Mutating a nanobody against a Pediococcus NUDIX domain protein

The target is a NUDIX domain-containing protein from Pediococcus, or possibly one domain of it: MFKNEGLPGKILDSKQIYKGPIFTLSQQKIKTPDGLTIDRDVILHGSTVTILAFTPNQHVLLNTEYRVGVNAESLSLPAGLINEGETPLQAAKRELIEKTGYQTTKTEIMTTSTVSAGFSTEKVTLILAQIEPQKTESQHFDSDEFVNSQLIRYSHLKQLIAQGRIRSSQAIAAVGYYEMFCKNK

Our starting binder is a nanobody of 124 residues: QVQLQESGGGLEQAGDSLRLSCAASGLTLSRYPMGWFRQAPGKEREFVAYISPRGGYTYYTNSVKGRFTISRDNAKNTVYLQMNSLKPEDTAVYYCARRVRRRSIKPEENYDYWGQGTQVTVSS

The site centres on a target helix carrying Lys93, Arg94, Glu95, Ile97 and Glu98, flanked by the stretches from Leu81 to Glu86 and from Glu137 to Glu145. Numbering runs sequentially along each chain and follows no antibody scheme. Every structure and every change in binding here is computed, not measured.

We begin with Ile105Gln in the binder's CDR3. The isoleucine rests against target Glu84, and their backbones share a hydrogen bond. Would you rate this mutation positive, negative or null for predicted affinity? Strongly negative, most likely. The glutamine lies against target His45 and Gly46 instead, hydrogen bonding to the His45 backbone, while binder Arg99 loses contacts with target Arg94 and His140. The new partners apparently cannot replace the old ones, and the starting design remains the running best.

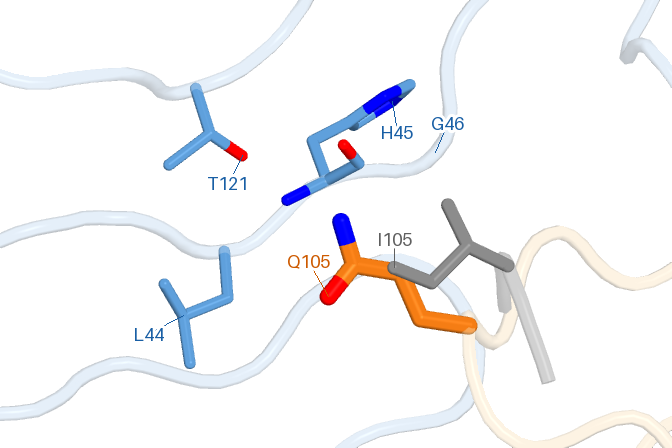
Ile105Gln near target His45 and Gly46, with the old binder laid onto the new pose, the old side chain gray, the new one orange and target residues blue. These views use one predicted model apiece and draw its polar contacts as dashes; only those that persist from model to model count as bonds in the text.

In CDR2, binder Arg54 touches target Glu137, bonds to it through the backbone, and hydrogen bonds to Ser138. Does Arg54His leave predicted affinity intact? No, it drops. Histidine keeps these interactions and even adds packing against Ser138, so the contacts do not explain the loss.

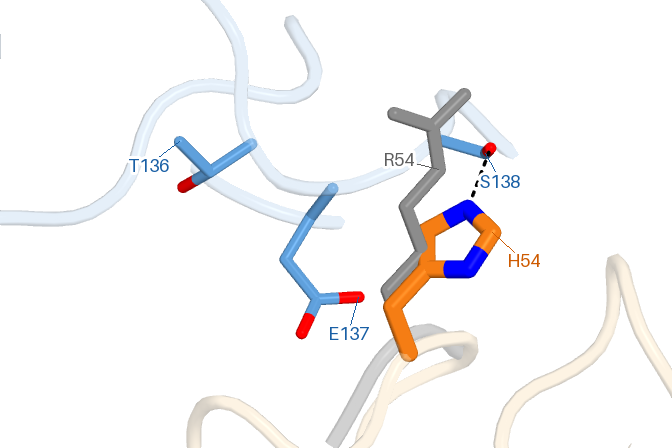
Arg54His beside target Thr136, Glu137 and Ser138.

Binder Pro107, in CDR3, sits against target Glu84. In your opinion, does Pro107Phe push predicted affinity up or down? Neither direction, it seems. The ring spreads along the target loop from Asn83 to Glu86, and binder Pro53 picks up target Ser138. Touching more of the target need not help, and the mutation is not kept.

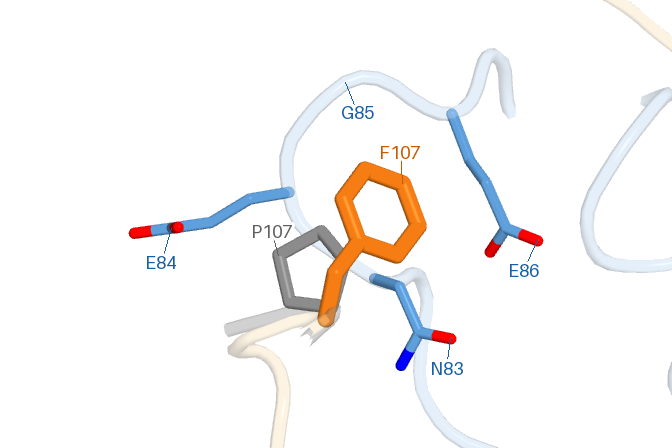
Pro107Phe beside the target loop from Asn83 to Glu86.

Consider Ile105Ser, which puts a small polar residue where the binder's isoleucine meets target Glu84. Is modelled binding worse or better? Far worse. The variant cannot be placed on the target with confidence, so we have no new contacts to trust. Perhaps a bulky hydrophobic side chain helps hold this part of CDR3 in position for its backbone hydrogen bond.

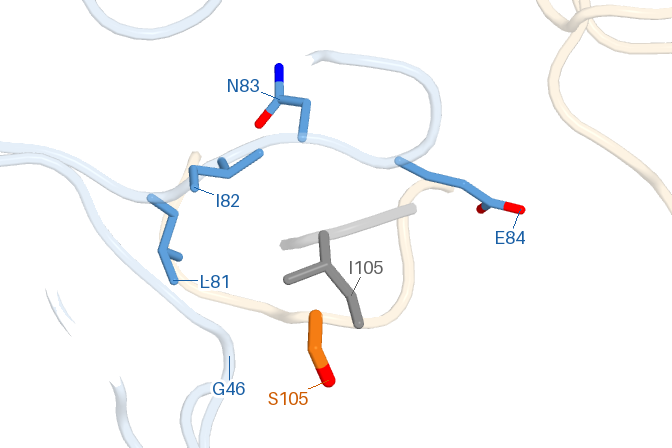
Ile105Ser with target Gly46 and Leu81 to Glu84.

Binder Tyr57, in CDR2, lies on Lys93 and Ile97 of the target helix. Does Tyr57Phe, which removes only the hydroxyl, bring about stronger predicted binding than that of the running best? Yes, stronger binding is predicted. Phenylalanine keeps both contacts and adds target Arg94, although binder Arg101 loses its packing against target Asp142. Ile97 and the hydrocarbon stems of lysine and arginine plausibly form a greasy patch that suits a plain ring. We carry Phe57 forward in the running best.

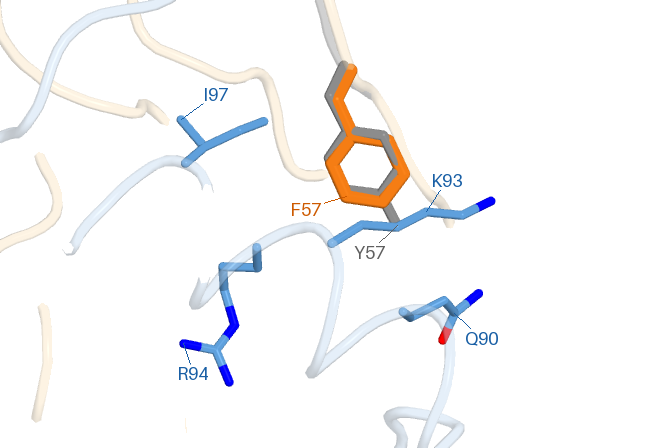
Tyr57Phe with target Gln90, Lys93, Arg94 and Ile97.

Also in CDR2, binder Ser52 touches target Ile97 and hydrogen bonds to Glu137. True or false: Ser52Asp would boost predicted affinity? False; it falls steeply. Aspartate still touches Ile97, but the hydrogen bond is gone, and binder Arg54 lets go of Glu137 too. The likely trouble is that a hydroxyl donor has become a negative charge facing another negative charge.

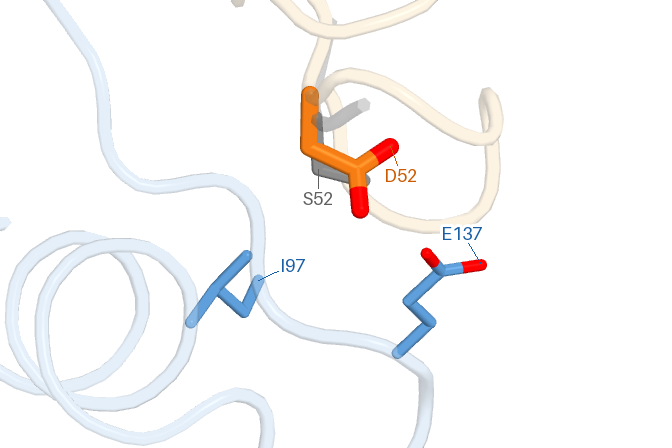
Ser52Asp with target Ile97 and Glu137.

Binder Arg99, in CDR3, forms a salt bridge with target Glu98, makes a backbone hydrogen bond to His140, and leans on Arg94 despite their like charges. Is Arg99Gln positive, negative or null for predicted affinity? Negative, most likely, and by a wide margin. No reliable binding arrangement emerges. Neutral glutamine would ease the repulsion from Arg94, but the salt bridge it gives up appears to matter much more.

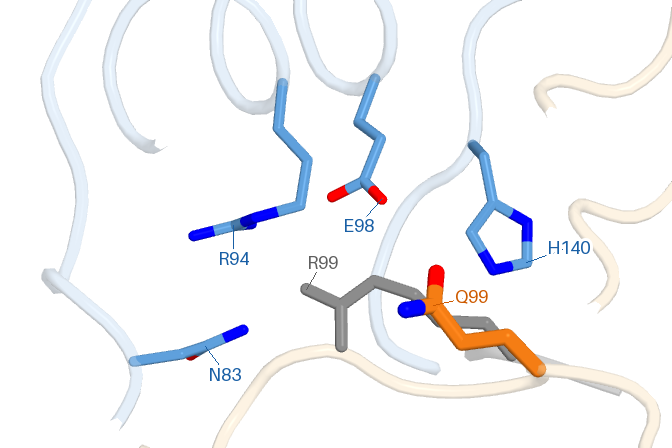
Arg99Gln with target Asn83, Arg94, Glu98 and His140.

Its neighbour in the binder, Val100, only grazes target His140. Does predicted affinity survive Val100Lys intact? No, it drops sharply, and the binder's placement becomes uncertain. So faint a contact does not explain this. One possibility is that a loop already rich in arginines tolerates another positive charge poorly, and another is that branched valine helps to shape it.

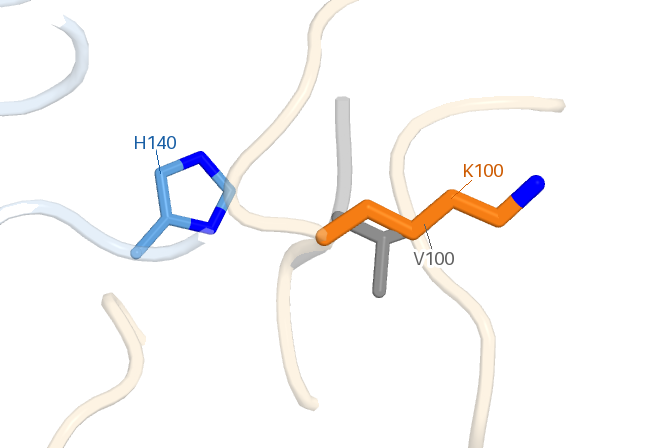
Val100Lys near target His140, with the variant laid onto the earlier design's pose.

Ile105Gln now comes up on the design carrying Phe57, where the isoleucine touches target Leu81 as well as Glu84. Which way would you say it pushes predicted affinity here? Down. Glutamine keeps the backbone bond to Glu84, but exchanges the packing against Leu81 and Glu84 for target Gly46. Since the bond survives, the loss suggests that the hydrophobic side chain matters in its own right.

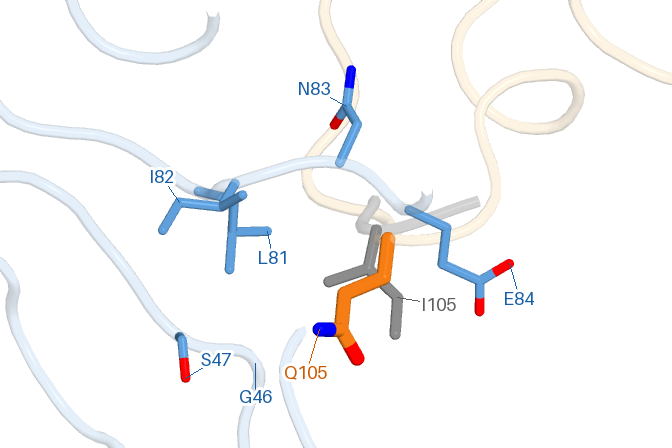
Ile105Gln with target Gly46, Leu81 and Glu84.

Binder Pro53, in CDR2, rests against target Ser138. Is modelled binding worse or better with Pro53Asn? Worse. Yet asparagine hydrogen bonds to Ser138, including its backbone, and binder Arg101 gains a backbone bond to target Asp142. The contacts alone do not account for the result, though proline's rigidity may be worth more than bonds that must compete with water.

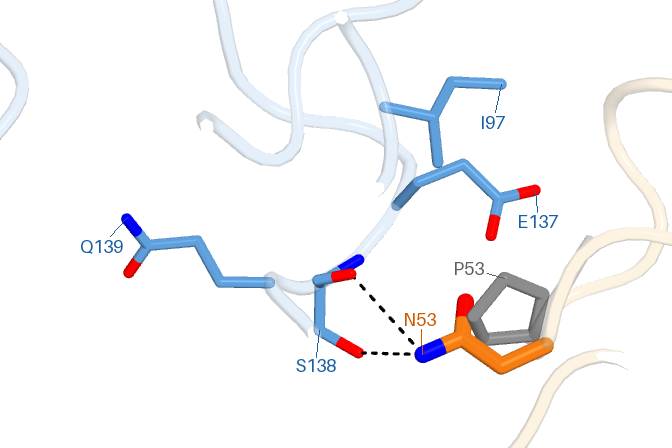
Pro53Asn with target Glu137, Ser138 and Gln139.

Binder Arg101, in CDR3, forms salt bridges with target Glu95 and Glu98 and lies against His140 and the like-charged Lys99. Does Arg101Gly give stronger predicted binding than the running best? No, it weakens greatly. Glycine merely brushes target His140 and Asp142. Losing the salt bridges and packing is the probable cause, and a floppier loop may add to the cost.

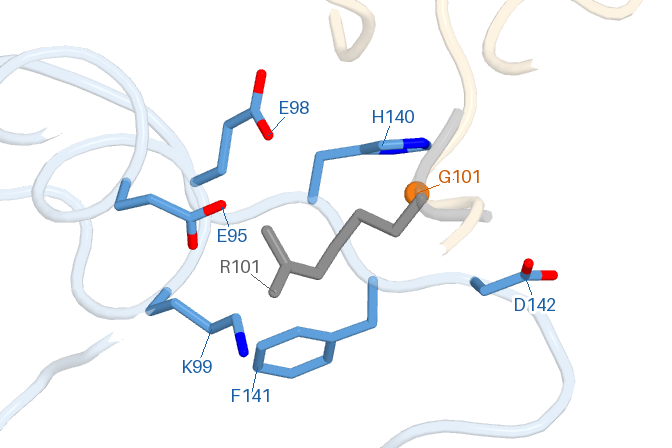
Arg101Gly with target Glu95, Glu98, Lys99, His140 and Asp142.

Over in CDR1, binder Tyr32 makes only glancing contact with target His140 in the running best. True or false: Tyr32Trp would raise predicted affinity? False; it stays about level. The larger ring does settle against His140, while binder Arg99 trades its backbone bond to that residue for a hydrogen bond to target Asn83. The gains and the loss may cancel, and we keep tyrosine.

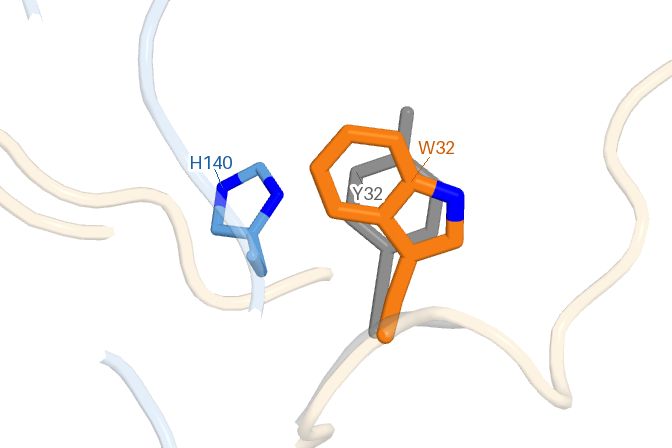
Tyr32Trp beside target His140.

Binder Phe57 lies across target Lys93, Arg94 and Ile97. How would you rate Phe57Gln for predicted affinity: positive, negative or null? Very negative, most likely. The binder no longer has a convincing position on the target. A flexible polar amide is presumably a poor cover for this patch, which fits the order of preference here: phenylalanine, then tyrosine, then glutamine.

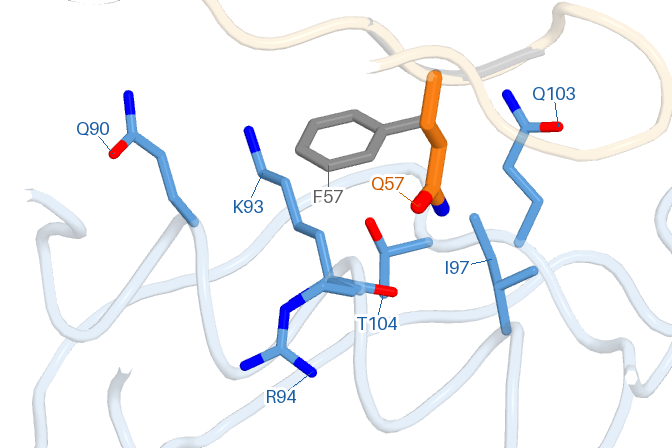
Phe57Gln near target Lys93, Arg94 and Ile97, with the variant laid onto the earlier design's pose.

Binder Arg103, in CDR3, touches target Ile22 and forms a salt bridge with Glu65, close to the positive Arg67 and Lys99. Does Arg103Ile leave predicted affinity intact? No, it falls a long way. Isoleucine meets target Ile22, His45 and Leu81 and bonds backbone to backbone with Pro21, but the binder shifts. Its Pro33 leaves target Glu98 and His140, and its Ser52 leaves target Ile97. The new hydrophobic contacts seem not to repay the lost salt bridge and the disturbance at the helix.

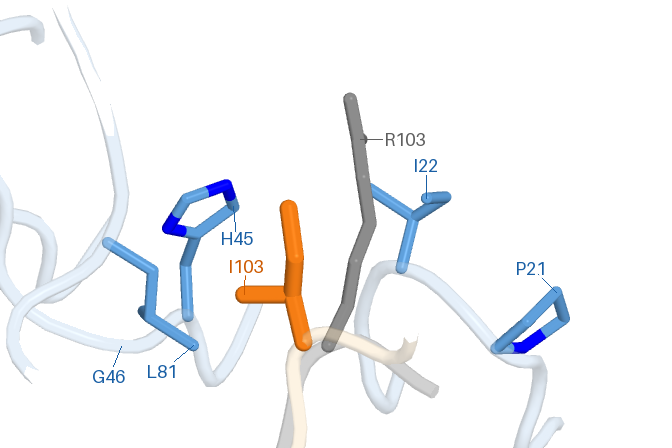
Arg103Ile with target Pro21, Ile22, His45 and Leu81, with the old binder laid onto the new pose.

In the running best, binder Pro107 only just reaches target Asn83 and Glu84. What is your view: does Pro107Ile move predicted affinity up or down? Up. Isoleucine nestles against Asn83, and binder Arg99 gains a hydrogen bond to that same residue, losing its packing against target Glu98 but keeping the salt bridge. Phenylalanine touched more of this loop without benefit, albeit on the starting design, so the fit of a compact branched side chain may count for more than size. We carry Ile107 forward alongside Phe57.

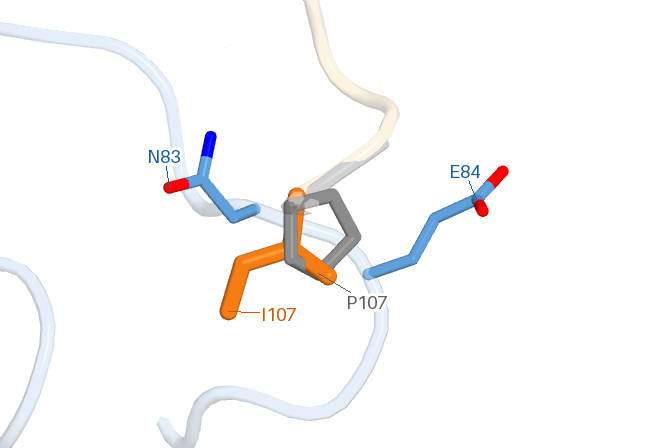
Pro107Ile beside target Asn83 and Glu84.

Binder Tyr50, in CDR2, lies against target Arg94 and hydrogen bonds to Glu98. Is modelled binding worse or better with Tyr50Gln? Much worse, and no dependable complex is found. Glutamine can form hydrogen bonds, but it probably cannot supply both the reach to Glu98 and a flat surface for Arg94.

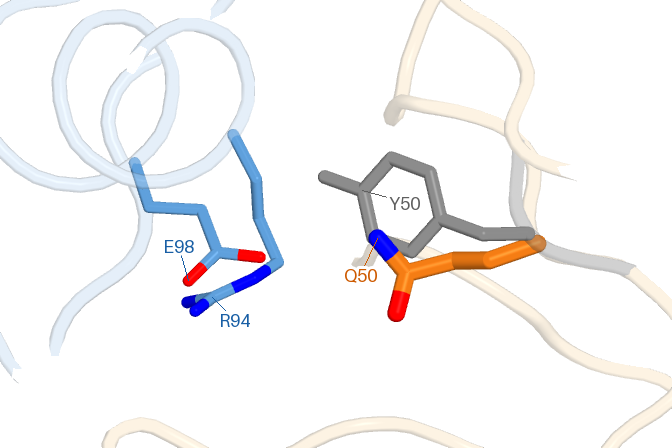
Tyr50Gln near target Arg94 and Glu98, with the variant laid onto the earlier design's pose.

Binder Tyr59, also in CDR2, hydrogen bonds to target Glu86 and sits against both it and Gln90. Does Tyr59Arg bring about stronger predicted binding than that of the running best? No, it weakens severely, and where the binder sits is left unclear. Arginine could in principle pair with Glu86, but it sacrifices the ring and may bring a positive charge too near target Arg94.

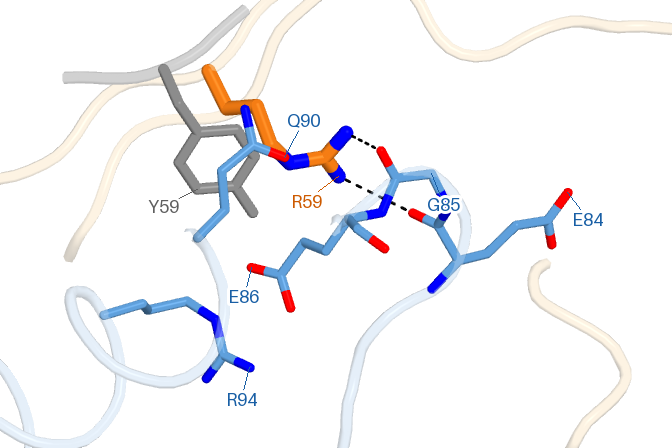
Tyr59Arg near target Glu86, Gln90 and Arg94, with the variant laid onto the earlier design's pose.

The best design overall carries Tyr57Phe and Pro107Ile. It is predicted to bind better than the start, and its interface is modelled with moderate confidence. Here is its sequence: QVQLQESGGGLEQAGDSLRLSCAASGLTLSRYPMGWFRQAPGKEREFVAYISPRGGFTYYTNSVKGRFTISRDNAKNTVYLQMNSLKPEDTAVYYCARRVRRRSIKIEENYDYWGQGTQVTVSS

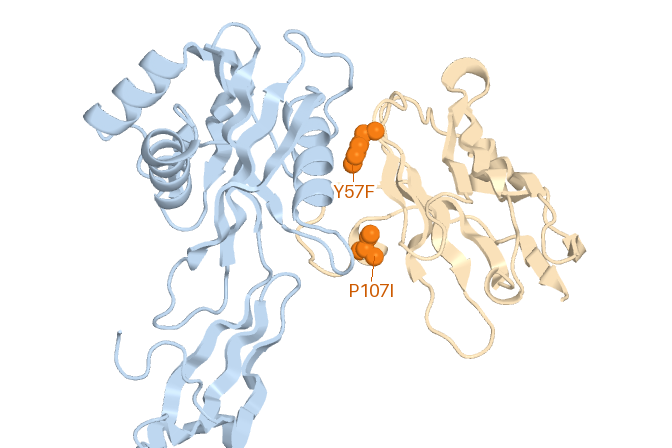
The final complex, with the target pale blue, the binder pale orange, and the side chains from Tyr57Phe and Pro107Ile as orange spheres.

So what does this target want from a binder? The predictions favor aromatic rings along its helix: binder Phe57 over target Lys93, Arg94 and Ile97, binder Tyr50 at Arg94 and Glu98, and binder Tyr59 at Glu86 and Gln90. They favor arginines at binder positions 99 and 101 for the helix's glutamates, and another at 103. Along the target stretch from Leu81 to Glu84, they favor isoleucine at binder positions 105 and 107. Facing target Glu137 and Ser138, they prefer the small hydroxyl of binder Ser52, with Pro53 and Arg54 left in place.

The predictions argue against a negative charge beside target Glu137, lysine in place of binder Val100, polar side chains at binder position 105, and giving up the rings or salt bridges at the helix. They show no reward for larger rings at binder positions 32 and 107, even though those rings touch more of the target.